The binder covers a mostly helical surface of a DUF4194 domain-containing protein from Psychrobacter, where hydrophobic side chains lie among charged residues and neighbouring loops.

Target sequence: MSSYFSKVTLKLLAGEIIDEVTAKPLMDWLNSDNNWQDVCDYLAKIERQPLFTKDKSGVYLGFLDVDQKEHNRIIRQRFEQLGLKLYPLILWLRLSRSCMSMSRPLLAGDLLKEADLLNSIEDSKQLQHQLDEIITKLGRTSKEPKKQITSLLDYLQSEGFLHPVGSTGAVYKATAKWSLLYDQLEYINKYQVIVVEEEVQSALDFDSQAESSPLLTQ

Starting minibinder, 94 residues: SELEEAVERILEKVAEYIEMFDKDREELRRIGQEIVEMGTELFRRFDIDEALDLLLARVEERFGGSISSRIKDRLFQILNSTFIVYYDEKARRQ

Modelled complex:
């Protein structure tokens, strides 16, 4: 049986976020100062560290020294790849706010029910147009609102933003990946990191041999 | 209206952003930061849904036919992410 230390470090190195929604025992284990420090000491040997999201809802892998040229390049590459899918995620956050009359964006633990979305969207041509725009930006072709909603929720689940609850009811909980996204958006806005995709591709072609794994989140 | 005047001032910066898009990376970054700052102030002063919807509509109306989808997507990314960041920060202050 793998120790909690092993499970935590392997999940972080795989680029996953640890939170109470998807991995409550591991998240609880990390709340111990000794356990946290053990993970810090281990990851520091490979120039990494565990970091909390700003709201402390999730733990993810960061670099110890973001100013290193090699680490800075990887971080920029990650933000550029995020930028390719950022627009549909933002449109989704606006749509879900409208559908569910939210006073704040989705946070870890929030319940999301497919039926509630469908009920709101079926009654509104404006929301149907917003949903169609999201689906088009995701490269999907369905035109039926129910299929569009299912496709969108499947996408968000596959990307780690939603965690299914129950067996078949199409009910989800939001994960802490939303909080990480909000932290990333704040950084992108402050520094205007994502400018031109062609420049990113040129940098990737030259430096891709130095990158150890595209699955490591940084 | 005050909202329409504030939106118009942001559109002037959007025009500068479009002009610099493939020309000067440092200047483009500075203009983008200024758009974020002006958008944040807009959302502080006015109803955030009304303000964002008007702003996006005016960007599309004025520039949508004359700019590439890449430039338009980047502008919408900036404006929508400014909305989300403000919305998130406002909720935390409650």
């Amino acid at each position: 049986m793998s120790s909690y230390f092993s499970k935590v470090t392997l999940k972080l190195l795989a680029g996953e976020i640890i939170d109470e929604v998807t991995a409550k025992p591991l998240m609880d284990w990390l709340n111990s100062d000794n356990n946290w420090q053990d993970v810090c000491d281990y990851l520091a040997k490979i120039e990494r560290q565990p970091l909390f999201t700003k709201d402390k809802s999730g733990v993810y892998l960061g670099f110890l020294d973001v100013d290193q040229k090699e680490h800075n390049r990887i971080i920029r590459q990650r933000f550029e790849q995020l930028g390719l899918k950022l627009y549909p995620l933002i449109l989704w956050l606006r749509l879900s706010r409208s559908c569910m009359s939210m006073s704040r964006p989705l946070l870890a633990g929030d319940l999301l029910k497919e039926a509630d979305l469908l009920n709101s969207i079926e009654d509104s041509k404006q929301l149907q147009h917003q949903l169609d725009e999201i689906i088009t930006k995701l490269g999907r072709t369905s035109k039926e609102p129910k299929k569009q909603i299912t496709s969108l929720l499947d996408y968000l689940q596959s990307e780690g933003f939603l965690h299914p609850v129950g067996s078949t009811g199409a009910v989800y909980k939001a994960t802490a990946k939303w909080s990480l996204l909000y932290d990333q958006l704040e950084y992108i806005n402050k520094y205007q990191v994502i400018v031109v995709e062609e420049e990113v591709q040129s940098a990737l072609d030259f430096d891709s041999q130095a990158e150890s794994s595209p699955l490591l989140t940084q | 209206s005050e909202l329409e005047e504030a939106v118009e001032r942001i559109l002037e910066k959007v025009a500068e952003y479009i002009e610099m898009f493939d020309k000067d990376r440092e200047e483009l970054r500075r203009i983008g930061q200024e758009i974020v700052e002006m958008g944040t102030e807009l959302f502080r002063r006015f109803d955030i849904d009304e303000a964002l919807d008007l702003l996006l509509a005016r960007v599309e109306e004025r520039f949508g036919g004359s700019i590439s989808s890449r430039i338009k997507d980047r502008l919408f990314q900036i404006l929508n992410s400014t909305f989300i960041v403000y919305y998130d920060e406002k909720a935390r202050r409650q």

The binder's fourth helix lies along target Tyr87, Ile90, Arg94, Pro105, Tyr182 and Asn189, flanked by its second and third helices. All structures and effects come from computational prediction, and none is measured. Changes are to the binder, and each variant is compared with the parent, the best design up to that point.

## Variant 1: Y87R + E89D

With Y87R + E89D, predicted binding is reduced. Binder Tyr87 lies against target Arg97 and the loop from Ser103 to Pro105. Arginine keeps a backbone hydrogen bond to that loop but brings positive charge near Arg97, a plausible penalty. Binder Asp89 avoids the old glutamate's like-charge approach to target Glu186 but makes no lasting contact.

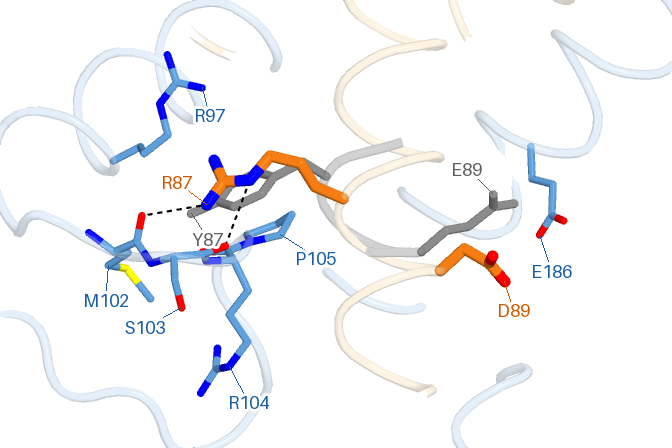
Y87R + E89D near target Arg97, Pro105 and Glu186, with old side chains gray, new ones orange and target residues blue. In every panel, a dashed line is a polar contact in that particular model; the text goes by what most predictions agree on, which may be fewer bonds.

## Variant 2: G32K + D73Y

Predicted affinity falls with G32K + D73Y. In helix 4, tyrosine at 73 trades a salt bridge to target Lys137 for contact with Gly83 and Leu84. In helix 2, Lys32 hydrogen-bonds to the backbone of target Ile188, while binder Gln33 loses its bond to target Lys190. Either loss could be responsible.

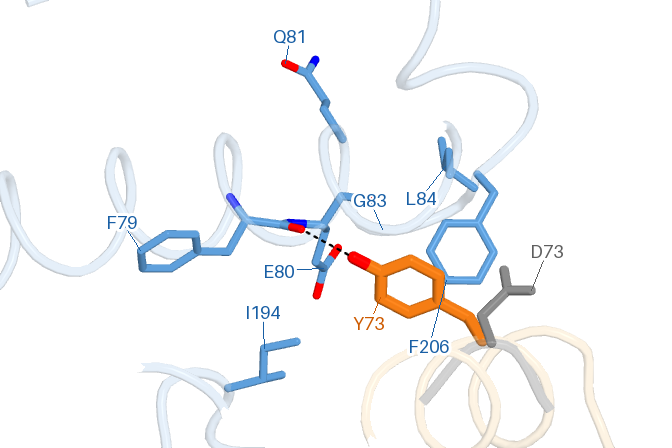
D73Y near target Gly83 and Leu84, with the old binder overlaid on the new pose.

## Variant 3: R74Y + D88L

R74Y + D88L improves predicted binding and becomes the parent. Binder Tyr74 keeps the arginine's contact with target Ile194 and adds Phe79. Binder Leu88 meets target Pro105 and Tyr182, as aspartate did. Both changes remove charge from hydrophobic surroundings, which may explain the gain, although neither is tested alone. Binder Arg92 also gains a salt bridge to target Glu186.

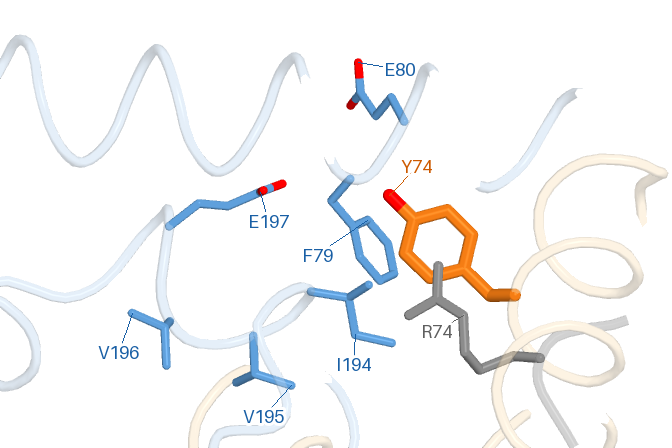
R74Y beside target Phe79 and Ile194.

## Variant 4: L56I + A91S

L56I + A91S leaves predicted binding unchanged, so the parent stays. Position 56, in helix 3, only grazes the target with either side chain, and serine at 91 rests on target Arg104 as alanine did.

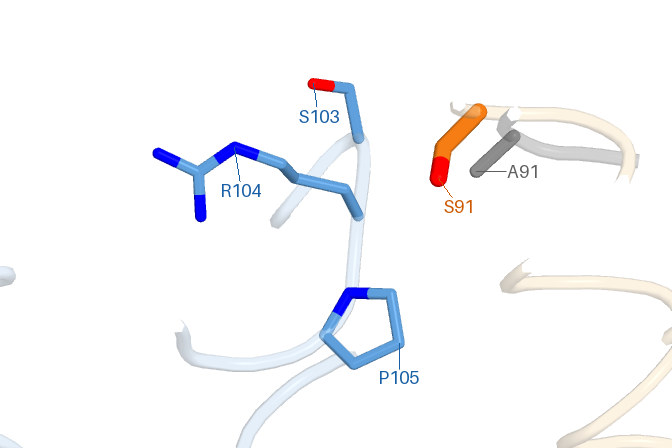
A91S beside target Ser103, Arg104 and Pro105.

## Variant 5: R29L + Y74K

For R29L + Y74K, predicted affinity falls. Leucine at 29, in helix 2, only brushes target Gln192, which arginine lay against. Lysine at 74 hydrogen-bonds to the backbone of target Ile194 but gives up the ring's packing with Phe79 and Ile194. Lost packing at either position may account for the decline.

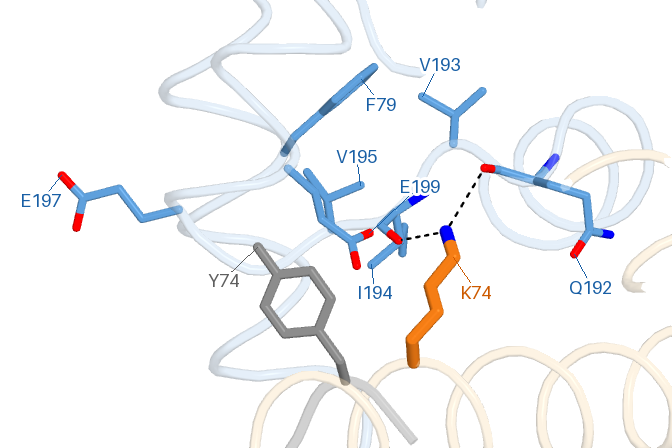
Y74K near target Phe79 and Ile194.

## Variant 6: Q77M

Predicted affinity rises with Q77M alone, and this variant is the new parent. Glutamine at this helix 4 position touches target Phe79 and Leu86, whereas methionine reaches Gly83, Leu84, Tyr87, Ile90 and Ile194. A flexible, nonpolar side chain probably fits this hydrophobic patch better than an amide. Binder Arg25 also gains salt bridges to target Glu80 and Glu197.

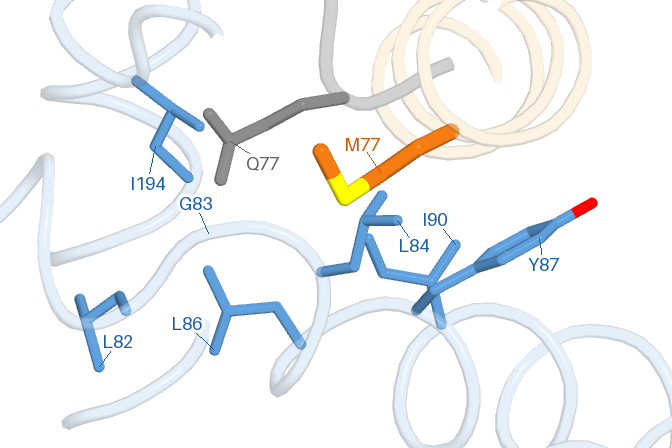
Q77M among target Gly83, Leu84, Tyr87, Ile90 and Ile194.

## Variant 7: M77Q + Y87M

Predicted binding is unchanged by M77Q + Y87M, and the parent is kept. Restored Gln77 retreats to target Leu86. Binder Met87 loses the tyrosine's backbone hydrogen bonds but still contacts target Arg97 and Pro105. Since the pair undoes a favorable change at no net cost, methionine at 87 may be compensating.

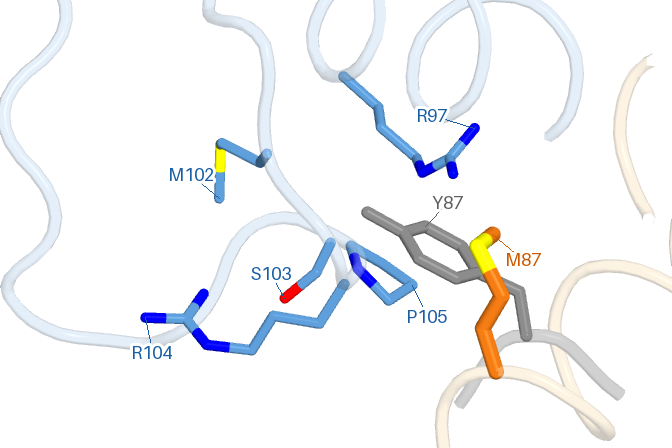
Y87M near target Arg97 and Pro105.

## Variant 8: R29F + F83T

R29F + F83T sharply reduces predicted binding, and the binder shifts on the target. Phenylalanine at 29 loses the arginine's hydrogen bond to the backbone of target Gln192. Threonine at 83 no longer reaches target Arg94 or Arg97, against which the old ring lay. The two losses cannot be separated.

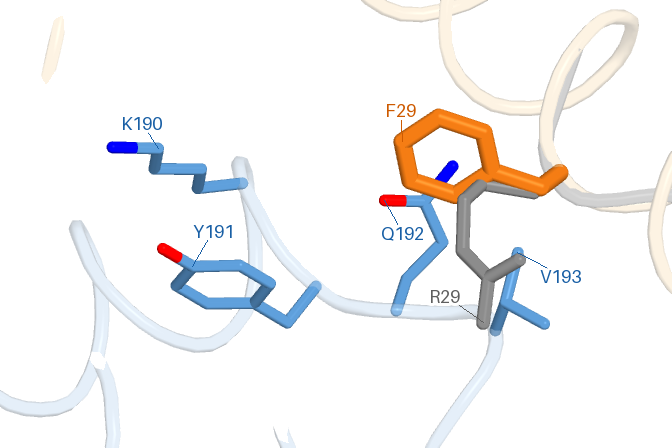
R29F near target Tyr191, Gln192 and Val193, with the old binder overlaid on the new pose.

## Variant 9: F76H + L88D

With F76H + L88D, predicted affinity falls and the pose moves. Histidine at 76 loses the phenylalanine's contact with target Tyr87, and aspartate at 88 keeps target Pro105 but loses Tyr182. Both put polar groups where nonpolar side chains met aromatic rings, a likely cost.

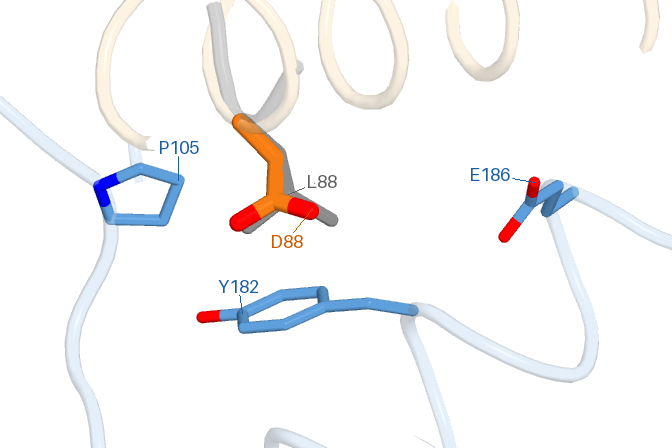
L88D near target Pro105, Tyr182 and Glu186.

## Variant 10: D22K + V36N

D22K + V36N also lowers predicted affinity and displaces the binder. Lysine at loop position 22 removes a like-charge approach to target Glu198 but finds no partner. Asparagine at 36, in helix 2, retains target Asn189 but loses the valine's contact with Gln192. These small differences do not clearly explain the result.

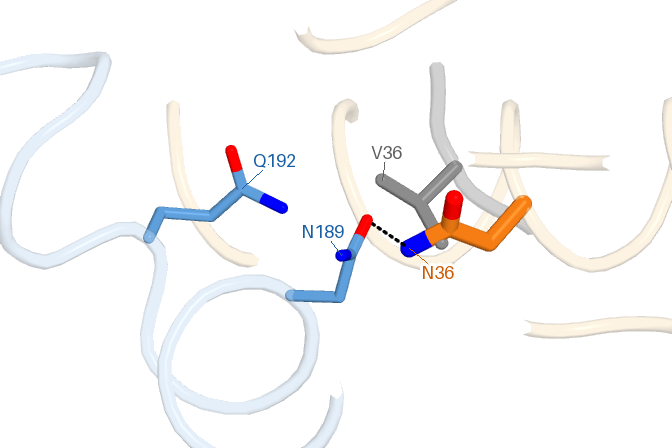
V36N beside target Asn189 and Gln192.

## Variant 11: N80E + Y87L

Predicted binding is improved by N80E + Y87L, and both changes pass into the parent. Binder Glu80 turns a hydrogen bond with target Arg94 into a salt bridge. Binder Leu87 lies against target Arg97 and Pro105 without the tyrosine's hydrogen bonds, and binder Ile84 now reaches Pro105 too. Charge pairing, a better nonpolar fit or both may contribute.

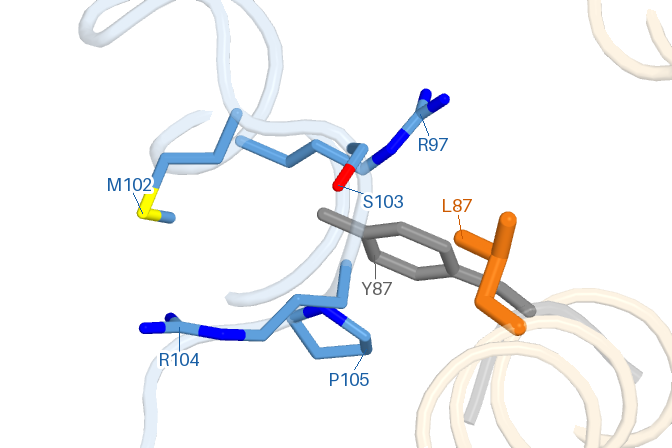
Y87L near target Arg97 and Pro105.

## Variant 12: Q33R

Q33R has no appreciable effect on predicted binding and is not retained. Arginine at this helix 2 position moves the backbone hydrogen bond from target Lys190 to Tyr191 and still touches Gln192, apparently an even exchange.

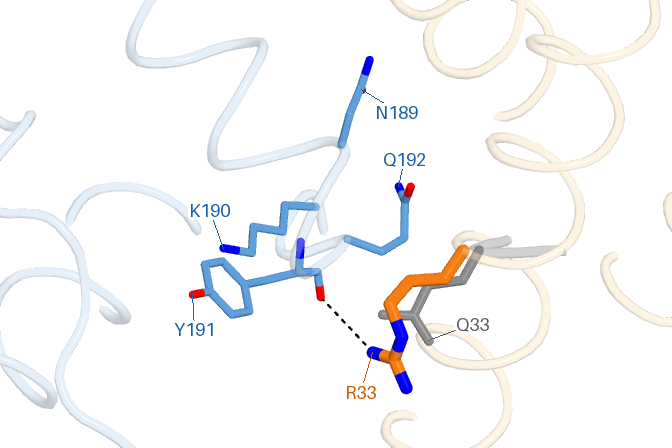
Q33R beside target Lys190, Tyr191 and Gln192.

## Variant 13: S69E + K72R

Predicted affinity holds level with S69E + K72R, so the parent stands. These helix 4 positions, previously without lasting contacts, form salt bridges: Glu69 with target Lys137, and Arg72 with target Glu133. Binder Arg72 also approaches the like-charged Lys137. Ion pairs at the rim may gain little because they compete with water.

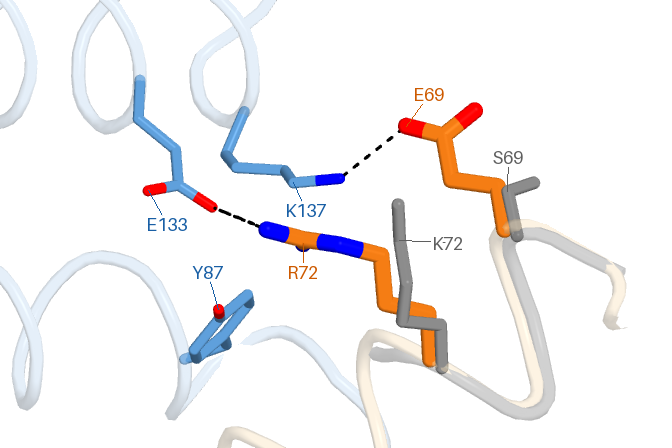
S69E + K72R near target Glu133 and Lys137.

## Variant 14: F83Q + V85L

F83Q + V85L leaves predicted binding about the same and is set aside. Glutamine at 83 exchanges packing with target Arg94 for a hydrogen bond to Arg97. Leucine at 85 adds target Tyr182 and Asn189 to the valine's Leu185 and Glu186. Binder Tyr74 and Met77 both lose target Leu84, so gains and losses may cancel.

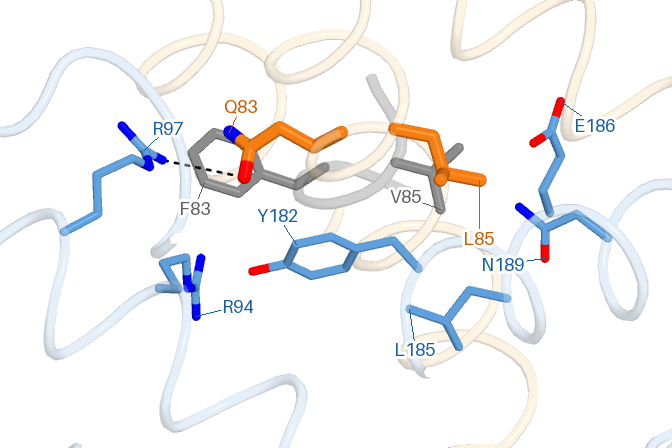
F83Q + V85L near target Arg94, Arg97, Tyr182 and Leu185.

## Variant 15: M20A + S69E

With M20A + S69E, predicted binding is unchanged and the parent remains. Position 20, in helix 1, has no lasting target contact before or after. Binder Glu69 again pairs with target Lys137 without evident benefit.

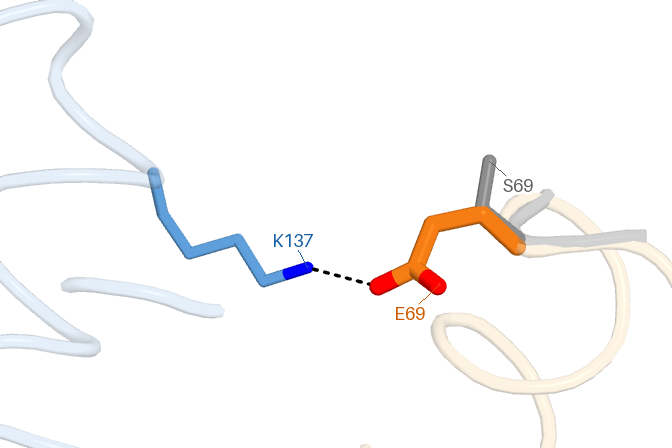
S69E beside target Lys137.

## Variant 16: K72R

K72R alone neither raises nor lowers predicted affinity and is not adopted. Arginine bridges to target Glu133, which lysine did not, supporting the view that this peripheral pairing adds little.

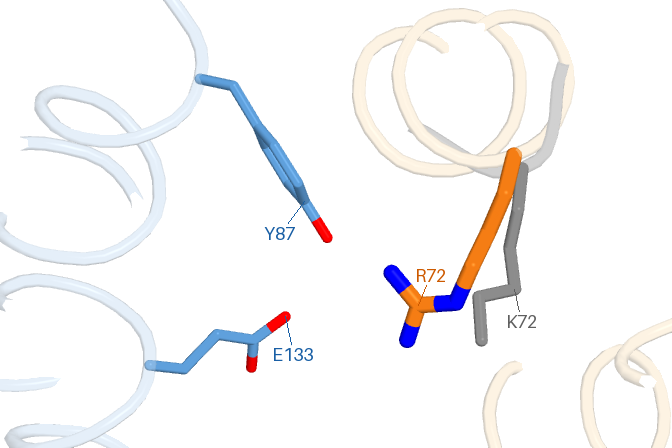
K72R near target Tyr87 and Glu133.

## The final design and the target's preferences

The best design is variant 11, carrying R74Y + Q77M + N80E + Y87L + D88L. Its predicted binding is greatly improved over the start, and its interface is modelled with confidence.

Final sequence: SELEEAVERILEKVAEYIEMFDKDREELRRIGQEIVEMGTELFRRFDIDEALDLLLARVEERFGGSISSRIKDYLFMILESTFIVYLLEKARRQ

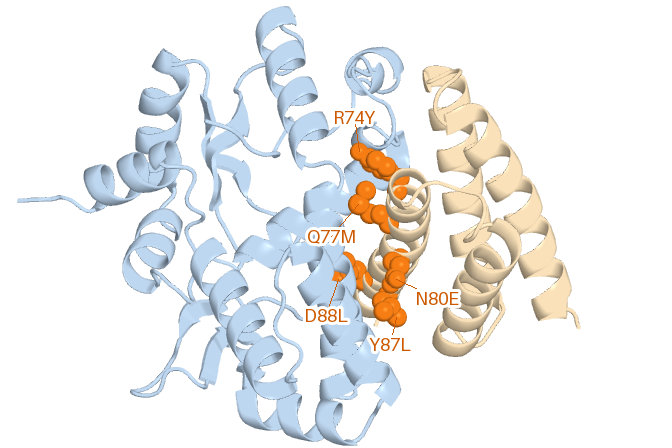
The final complex, with the target pale blue, the binder pale orange and side chains that differ from the start as orange spheres.

The predictions favor a largely nonpolar face on binder helix 4. The clearest case is methionine at 77, against target Leu84, Leu86, Tyr87 and Ile90. Evidence from paired changes supports aromatic rings at 74 and 76, against target Ile194 and Tyr87 respectively, and leucines at 87 and 88 around target Pro105. Binder Ile84 and Val85, which meet target Leu93 and Leu185, complete this face.

Around it, the favored design places acidic side chains opposite basic ones: binder Glu80 and Asp53 with target Arg94, Asp49 with target Arg97, and Asp73 with target Lys137. It keeps binder Arg29 and Val36 against the target stretch from Asn189 to Gln192, with glutamine or arginine at 33 for a backbone hydrogen bond.

Extra salt bridges from binder positions 69 and 72 bring no predicted gain. The predictions argue against positive charge at 74 or 87, polar replacements at 36, 76 or 88, nonpolar replacements at 29, and a short side chain at 83, though each of these was tried only alongside another change.